User: How can a nanobody grip a site that mixes exposed hydrophobic side chains, acidic groups and bare loop backbone? The target is a LytTR family transcriptional regulator from Hymenobacter, possibly a single domain of it.

Target sequence: MESILLIAEKAALLPAFKESIQKVFPCGVITDQPGLTGFAVQIKGANRLYVDYYGTSLSVILGWTEDELALIAHHFPAGFHLYNIHYRSLETIKKVIIEVAASQKILIDNDFGTFLTANSFVSMLMRNPHWDWRNDNPRV

Starting nanobody: DVQLVESGGGLVQPGGSLRLSCAASESSFSLRTMAWYRQGPGEQRELVAVISSQRVKNYADSVKGRFTISRDNAKNMVYLLMSNLRPEDTAVYYCNRRLGFPWGQGTQVTVSS

This is the structural model for those sequences.
């Protein structure tokens, strides 16, 4: 499974992310994790998502550049919270990101060298619907 | 799926050094943020060091100044140079993508006199 990081202002966004995913996949089966620190979504076949809240404990060791740290501080001056989505299907995660970006102020680190505001990330998806960031050079 | 093979662990005295290696079998390796994790006896797995695709390096406070992460994108390799080792560095060390799974077998590092 691949990983995508969502950087947000609020600690309690798992219900909102769940709502966004249910809107995209109304027949998806959601299972909460113990302690409500995350949830899994079963869509079709082996197509699953795992959405987890990581708090702020990992923020200092995540390999962000000075420019990326400055962007985080600009958008979230009072601090930020980390969420992660594990996914298998690129088509699935693209739909989820588009819906989440419409309802939440987030920054996105796709784990393949792209770090953008959610609005810029969605704009890139709209300009290039076949973008496969797992194989593409991030400078393109 | 990505295969990750850790090596270079062993028994070392306090103050000694080891170099861990991680071989990855992935064509997109150069785009990824790679990490070293460790799991001590009876402990949870913890993030030790990361190296981004742009070679930005970050470390857990417990290893800063003693450990150095590096990468060789031509060979799909990640390294962890561990210096001035302490008994509390005793753990199984794993490499992975940042926040990735599944996990490899790891490599055991034992720091004992």
């Amino acid at each position: 499974m691949e990983s995508i990081l969502l950087i947000a202002e609020k600690a309690a966004l798992l219900p909102a992310f769940k709502e966004s995913i249910q809107k995209v996949f109304p027949c998806g089966v959601i299972t909460d994790q113990p302690g409500l620190t995350g949830f899994a979504v079963q869509i079709k076949g082996a197509n699953r998502l795992y959405v987890d809240y990581y708090g702020t404990s990992l923020s200092v060791i995540l390999g962000w550049t000075e420019d990326e740290l400055a962007l985080i501080a600009h958008h979230f001056p009072a601090g930020f919270h980390l969420y992660n989505i594990h996914y298998r299907s690129l088509e699935t995660i693209k739909k989820v990101i588009i819906e989440v970006a419409a309802s939440q102020k987030i920054l996105i680190d796709n784990d393949f060298g792209t770090f953008l505001t959610a609005n810029s990330f969605v704009s890139m998806l709209m300009r290039n619907p076949h973008w496969d960031w797992r194989n593409d050079n991030p400078r393109v | 799926d990505v295969q990750l093979v850790e090596s270079g662990g062993g028994l070392v005295q306090p103050g000694g050094s080891l170099r861990l290696s991680c071989a990855a079998s992935e064509s997109s390796f150069s785009l990824r943020t790679m990490a070293w994790y460790r799991q001590g006896p009876g402990e949870q797995r913890e993030l030790v060091a990361v190296i981004s695709s742009q070679r930005v390096k970050n470390y857990a406070d417990s290893v800063k100044g003693r450990f150095t992460i590096s990468r060789d994108n031509a060979k799909n390799m990640v390294y962890l140079l561990m210096s001035n080792l302490r008994p509390e560095d005793t753990a199984v060390y794993y490499c992975n993508r940042r926040l990735g799974f599944p996990w490899g077998q790891g490599t055991q590092v034992t720091v004992s006199s």

Advisor: It has to cover greasy patches while giving partners to the polar groups it buries. All structures and outcomes here are computed, so each statement about binding is a prediction from a modelled interface. Numbering is sequential along each chain, with no antibody scheme. Replacements are always in the nanobody, and each round is compared with the current lead.

User: Round 1 is S28I+L31I+Y59E+R97S. In CDR1, S28 and L31 touch target F112, and L31 hydrogen-bonds to target G113. Y59 has no steady contact, while CDR3's R97 bonds to target M1's backbone and pairs with E2. What happens?

Advisor: Predicted affinity falls sharply, and no reliable pose emerges. Losing R97's salt bridge is a plausible cause, though the replacements cannot be separated.

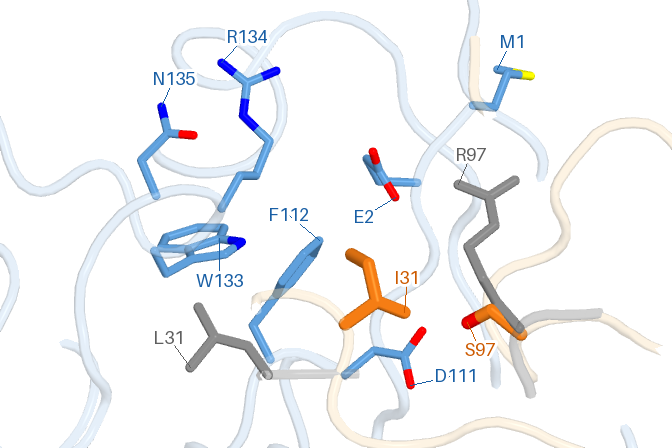
L31I and R97S laid onto the earlier pose near target M1, E2 and F112, with old side chains gray, new ones orange and target residues blue. The close-ups each come from a single predicted structure, whose polar contacts are dashed; the discussion ignores those that don't recur across predictions.

User: Round 2 is S28Y+S53N. S28 meets target F112, and CDR2's S53 grazes target G113.

Advisor: The modelled interface improves, making this the current lead. Y28 reaches target R134 as well as F112, while N53 only brushes F112 and G113. The larger ring probably covers more surface, but N53 may contribute too.

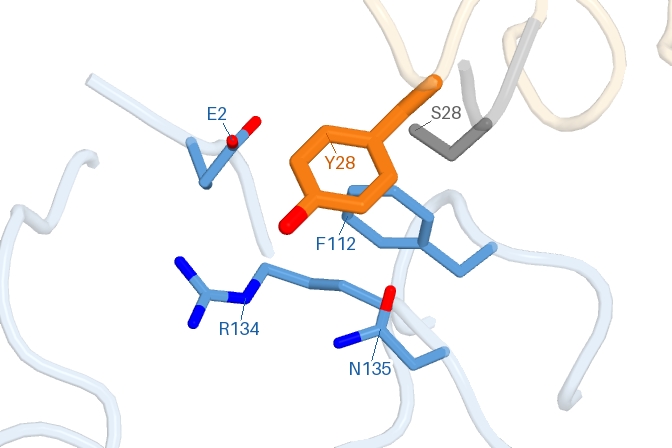
S28Y beside target F112, R134 and N135.

User: Round 3 tries V50Y+S52N+Q54Y+F101A. In CDR2, V50 rests on target I61 and L62, S52 on G63, and Q54 skims T65. CDR3's F101 touches target M1, Y50 and H86.

Advisor: This variant is far less likely to bind, by the model, and has no dependable placement. Larger CDR2 side chains may crowd the target loop, while alanine would give up hydrophobic cover.

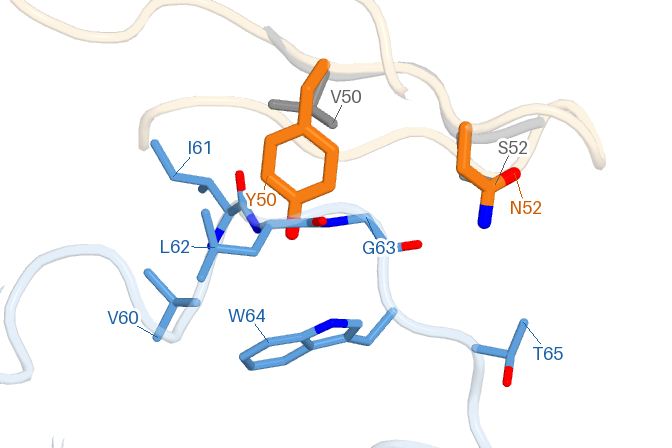
V50Y and S52N laid onto the earlier pose along target V60 to T65.

User: What about E26I+Q54K+R55Q+F101I in round 4? E26 and R55 lack steady contacts, Q54 skims target T65, and F101 meets target M1, Y50 and H86.

Advisor: The set is predicted to be helpful and becomes the current lead. I101 keeps target M1 and H86, K54 lightly touches target T65 and E68, and I26 and Q55 make no steady contact. Elsewhere, Y28 gains a hydrogen bond to target N135 and R32 one to target D111's backbone, while D1 loses its salt bridge to target R88. CDR1 may sit better, but no single replacement can take the credit.

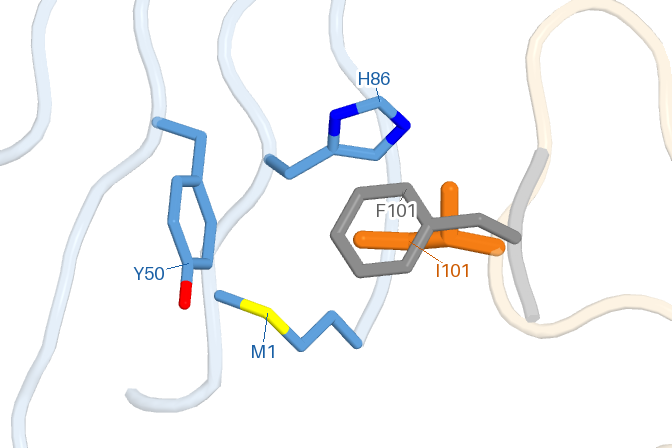
F101I among target M1, Y50 and H86.

User: Round 5 brings N53T+N58D. N53 brushes target G113. CDR2's N58 lies against target I61 and bonds to G63's backbone.

Advisor: It is expected to hurt. T53 has no steady contact, while D58 keeps the old ones and adds target V60. R32, however, loses its salt bridge and hydrogen bond to target D111, which may matter more than the local changes.

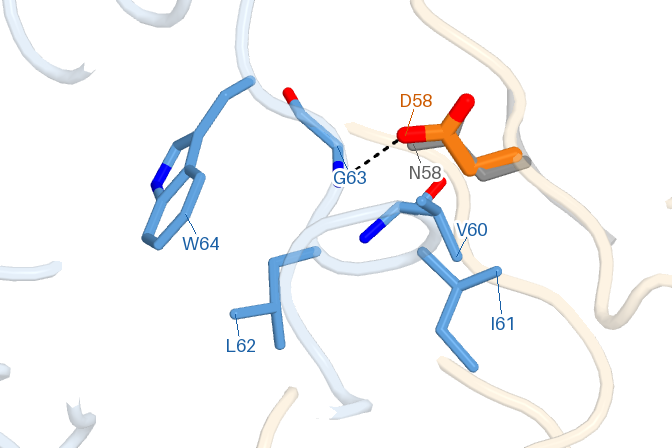
N58D beside target V60, I61 and G63.

User: Round 6 is N58D+R98Q+L99V+G100K. N58 meets target I61 and G63. In CDR3, R98 touches target L5 and L62, bonds to L62's backbone and pairs with D109 and D111. L99 contacts target L5, Y54, N84 and H86, and G100 grazes H86.

Advisor: The modelled interface deteriorates severely, leaving no credible pose. Neutral glutamine cannot replace R98's salt bridges, which makes it a strong suspect among these replacements.

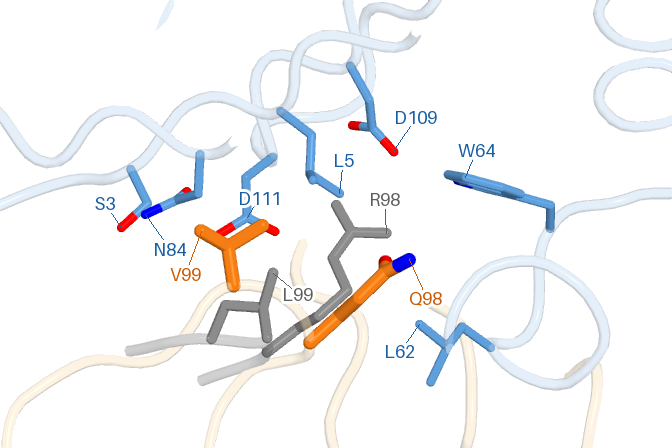
R98Q and L99V near target L5, L62, D109 and D111.

User: And Y28S+R32L+V56H+N58M in round 7? Y28 covers target F112, R134 and N135, and CDR1's R32 touches F112 and pairs with E2 and D111. V56 lies along target G63 to T65, and N58 meets I61 and G63.

Advisor: Predicted affinity drops steeply. S28 bonds to target R134's backbone and H56 to W64's, but L32 keeps only F112, and M58 touches G63 without bonding. The new hydrogen bonds apparently cannot repay the lost salt bridges and surface cover.

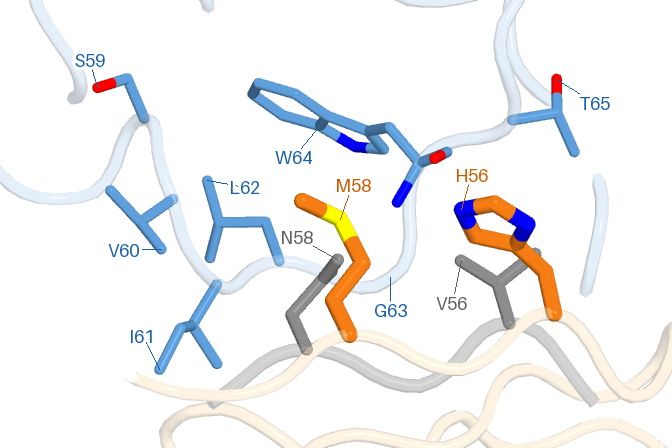
N58M and V56H along target I61 to T65.

User: Round 8 combines Y28T+R32N+N58I+R98V. Y28 covers target F112, R134 and N135, and N58 meets I61 and G63. R32 pairs with target E2 and D111, and R98 with D109 and D111.

Advisor: These are predicted to be very harmful, and the model cannot settle on a pose. Removing both arginines probably strands the acidic patch, although the other replacements may add to the loss.

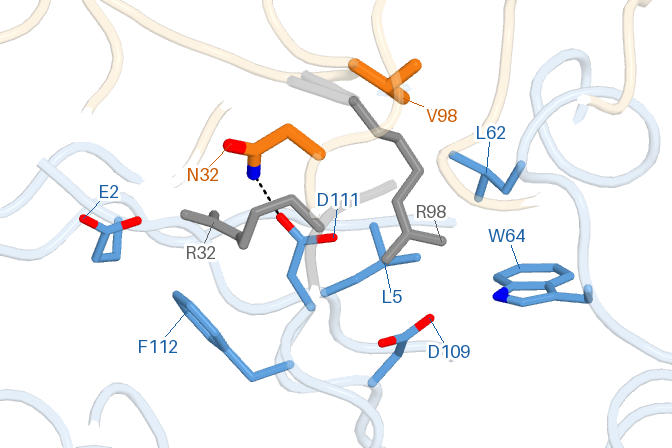
R98V and R32N near target E2, D109 and D111.

User: Round 9 is N58P+Y59M. N58 touches target I61 and bonds to G63, while Y59 just brushes I61.

Advisor: Binding becomes much less likely, by the model, with no trustworthy pose. Proline lacks asparagine's hydrogen-bonding amide and could distort the nanobody's strand. Y59M's share is unknown.

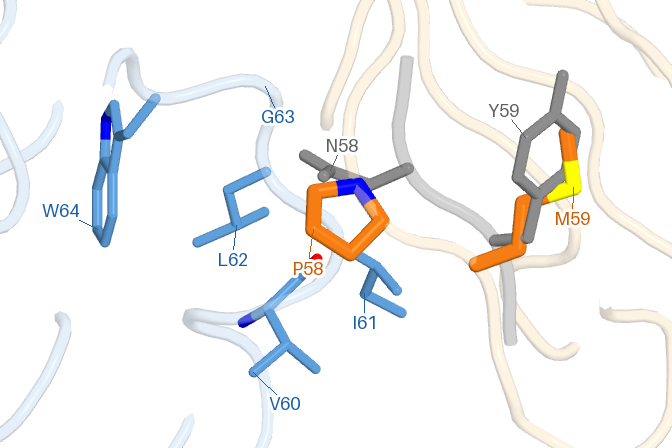
N58P and Y59M laid onto the earlier pose beside target V60 to W64.

User: How does round 10, V50F+L99V, fare? V50 sits against target I61 and L62, and L99 against target L5, Y54 and N84, with a backbone bond to H86.

Advisor: The pair is expected to hurt badly, and its placement is unresolved. Both positions stay hydrophobic, so shape is the likely issue: phenylalanine may be too bulky, valine too short, or both.

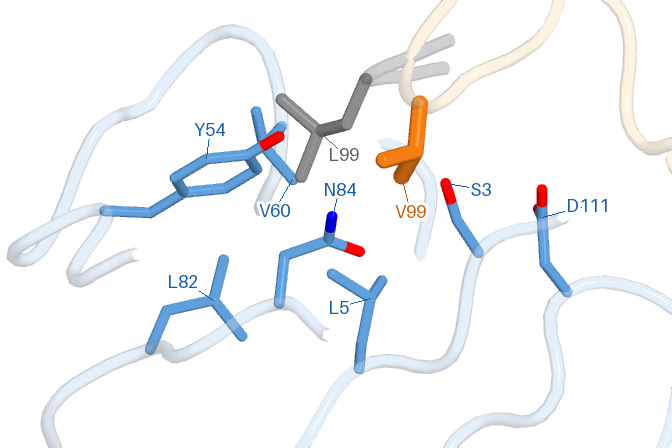
L99V near target L5, Y54 and N84.

User: Round 11 tests S52P alone. S52 nestles against target G63.

Advisor: Predicted affinity falls a long way. P52 hardly reaches target G63. Despite some new contacts elsewhere, Y28 leaves target F112 and R32 loses its bonds to D111. Proline may reshape CDR2 enough to shift the whole nanobody.

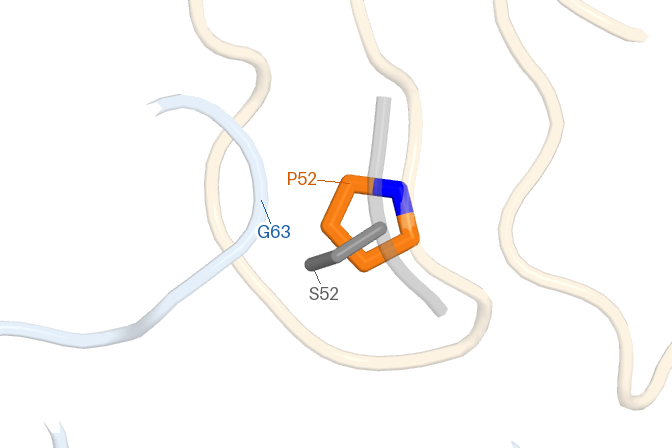
S52P next to target G63.

User: Round 12 is Y28F+L31A+V56A+R97Y. Y28 covers target F112 and R134 and bonds to N135, and L31 touches F112. V56 lines target G63 to T65, while R97 engages M1 and E2.

Advisor: The modelled interface deteriorates greatly. F28 keeps its neighbours without the hydrogen bond, A31 still touches target F112, and A56 scarcely reaches the loop. Y97 retains the bond to target M1 and meets S3, but cannot pair with E2. R32 also loses target D111. Thinner packing and missing salt bridges probably add up.

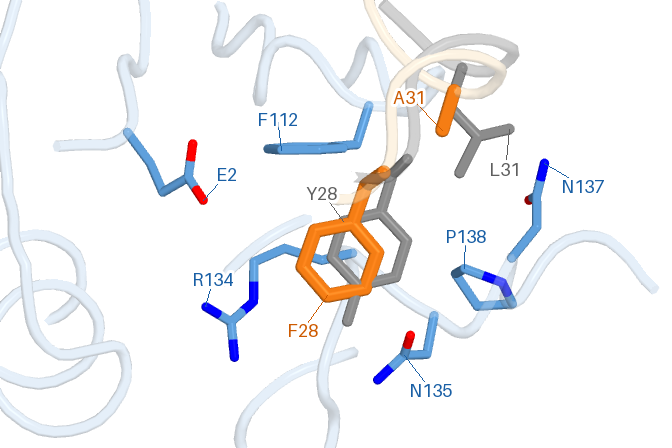
Y28F and L31A near target F112, R134 and N135.

User: Round 13 tries Y28S+L31I+V50I+K54Y. Y28 spans target F112, R134 and N135, L31 meets F112, V50 meets I61 and L62, and K54 skims T65 and E68.

Advisor: The combination is predicted to be harmful. Both isoleucines keep the old contacts, and the new Y54 rests on target T65. S28 touches target F112 and bonds to the backbone of R134 and D136, but loses N135. Losing tyrosine's bulk may be the cost, though the contacts don't settle it.

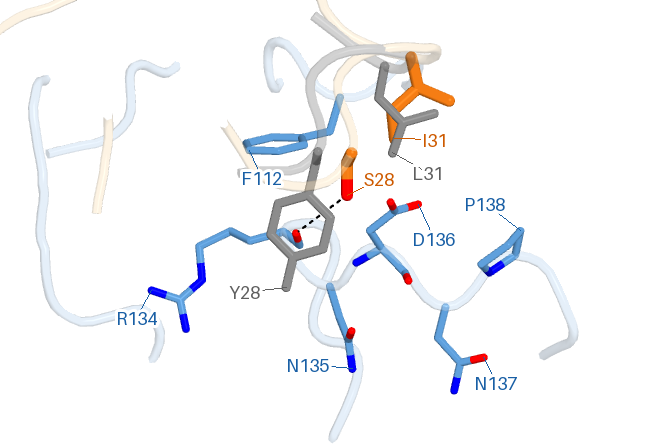
Y28S and L31I near target F112, R134 and D136.

User: Round 14 is Y28R alone. Y28 lies over target F112, R134 and N135, hydrogen-bonding to N135.

Advisor: Predicted affinity rises, and this becomes the current lead. R28 keeps those neighbours and bonds to target W133's backbone instead of N135, while R32 settles against target D111. Arginine's long chain seems to preserve the cover while its tip reaches a backbone carbonyl.

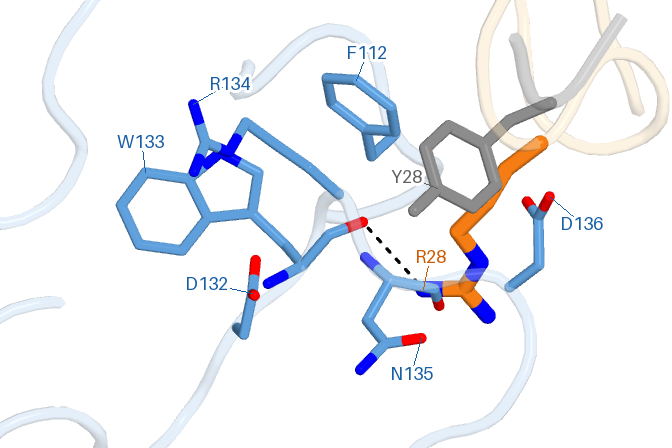
Y28R beside target F112, W133, R134 and N135.

User: Round 15 is R28S. R28 touches target F112, R134 and N135 and bonds to W133.

Advisor: By the model, it is less likely to bind. S28 keeps target F112 and bonds to R134's backbone, but loses N135 and W133, and R32 lets go of target D111. This isolated replacement suggests that reach at position 28 helps seat CDR1.

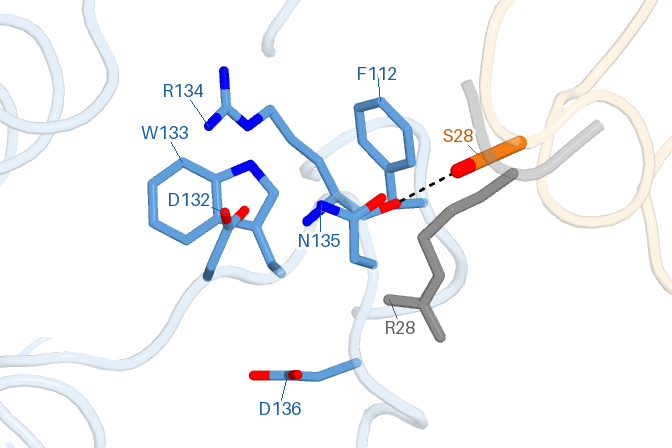
R28S beside target F112, W133, R134 and N135.

User: Which design comes out best overall?

Advisor: The round 14 design, carrying E26I+S28R+S53N+Q54K+R55Q+F101I. It has a confidently modelled interface and is predicted to bind far better than the start.

Final nanobody: DVQLVESGGGLVQPGGSLRLSCAASISRFSLRTMAWYRQGPGEQRELVAVISNKQVKNYADSVKGRFTISRDNAKNMVYLLMSNLRPEDTAVYYCNRRLGIPWGQGTQVTVSS

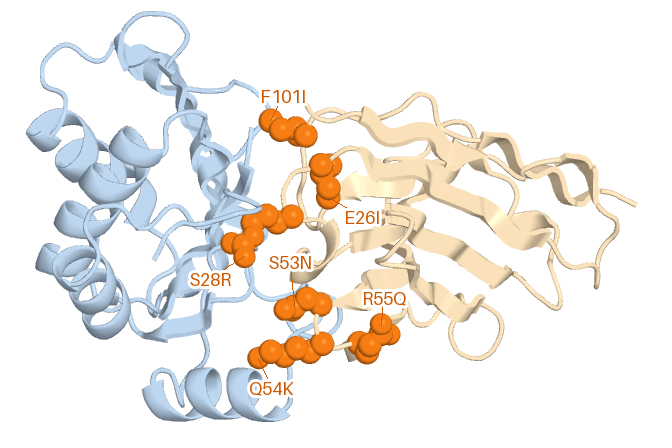
The final complex, with the target pale blue, the nanobody pale orange and side chains that differ from the start as orange spheres.

User: So what does this target want from a binder?

Advisor: The predictions favor nanobody arginines at 32, 97 and 98, facing target E2, D109 and D111. Every variant replacing one fared far worse, though always alongside other replacements. The clearest evidence is at position 28, which favors a long side chain able to cover target F112 and hydrogen-bond to the loop around R134, with arginine ahead of tyrosine and serine.

Along target V60 to T65, the model favors compact V50, S52 and V56, plus N58's amide for bonding to backbone. Aliphatic side chains complete the interface: L31 on target F112, L99 on target L5 and Y54, and I101 on target M1 and H86.

The predictions argue against proline at 52 and serine at 28. From combined replacements, they also caution against losing the arginines, proline at 58, an aromatic at 50 and shortening L99.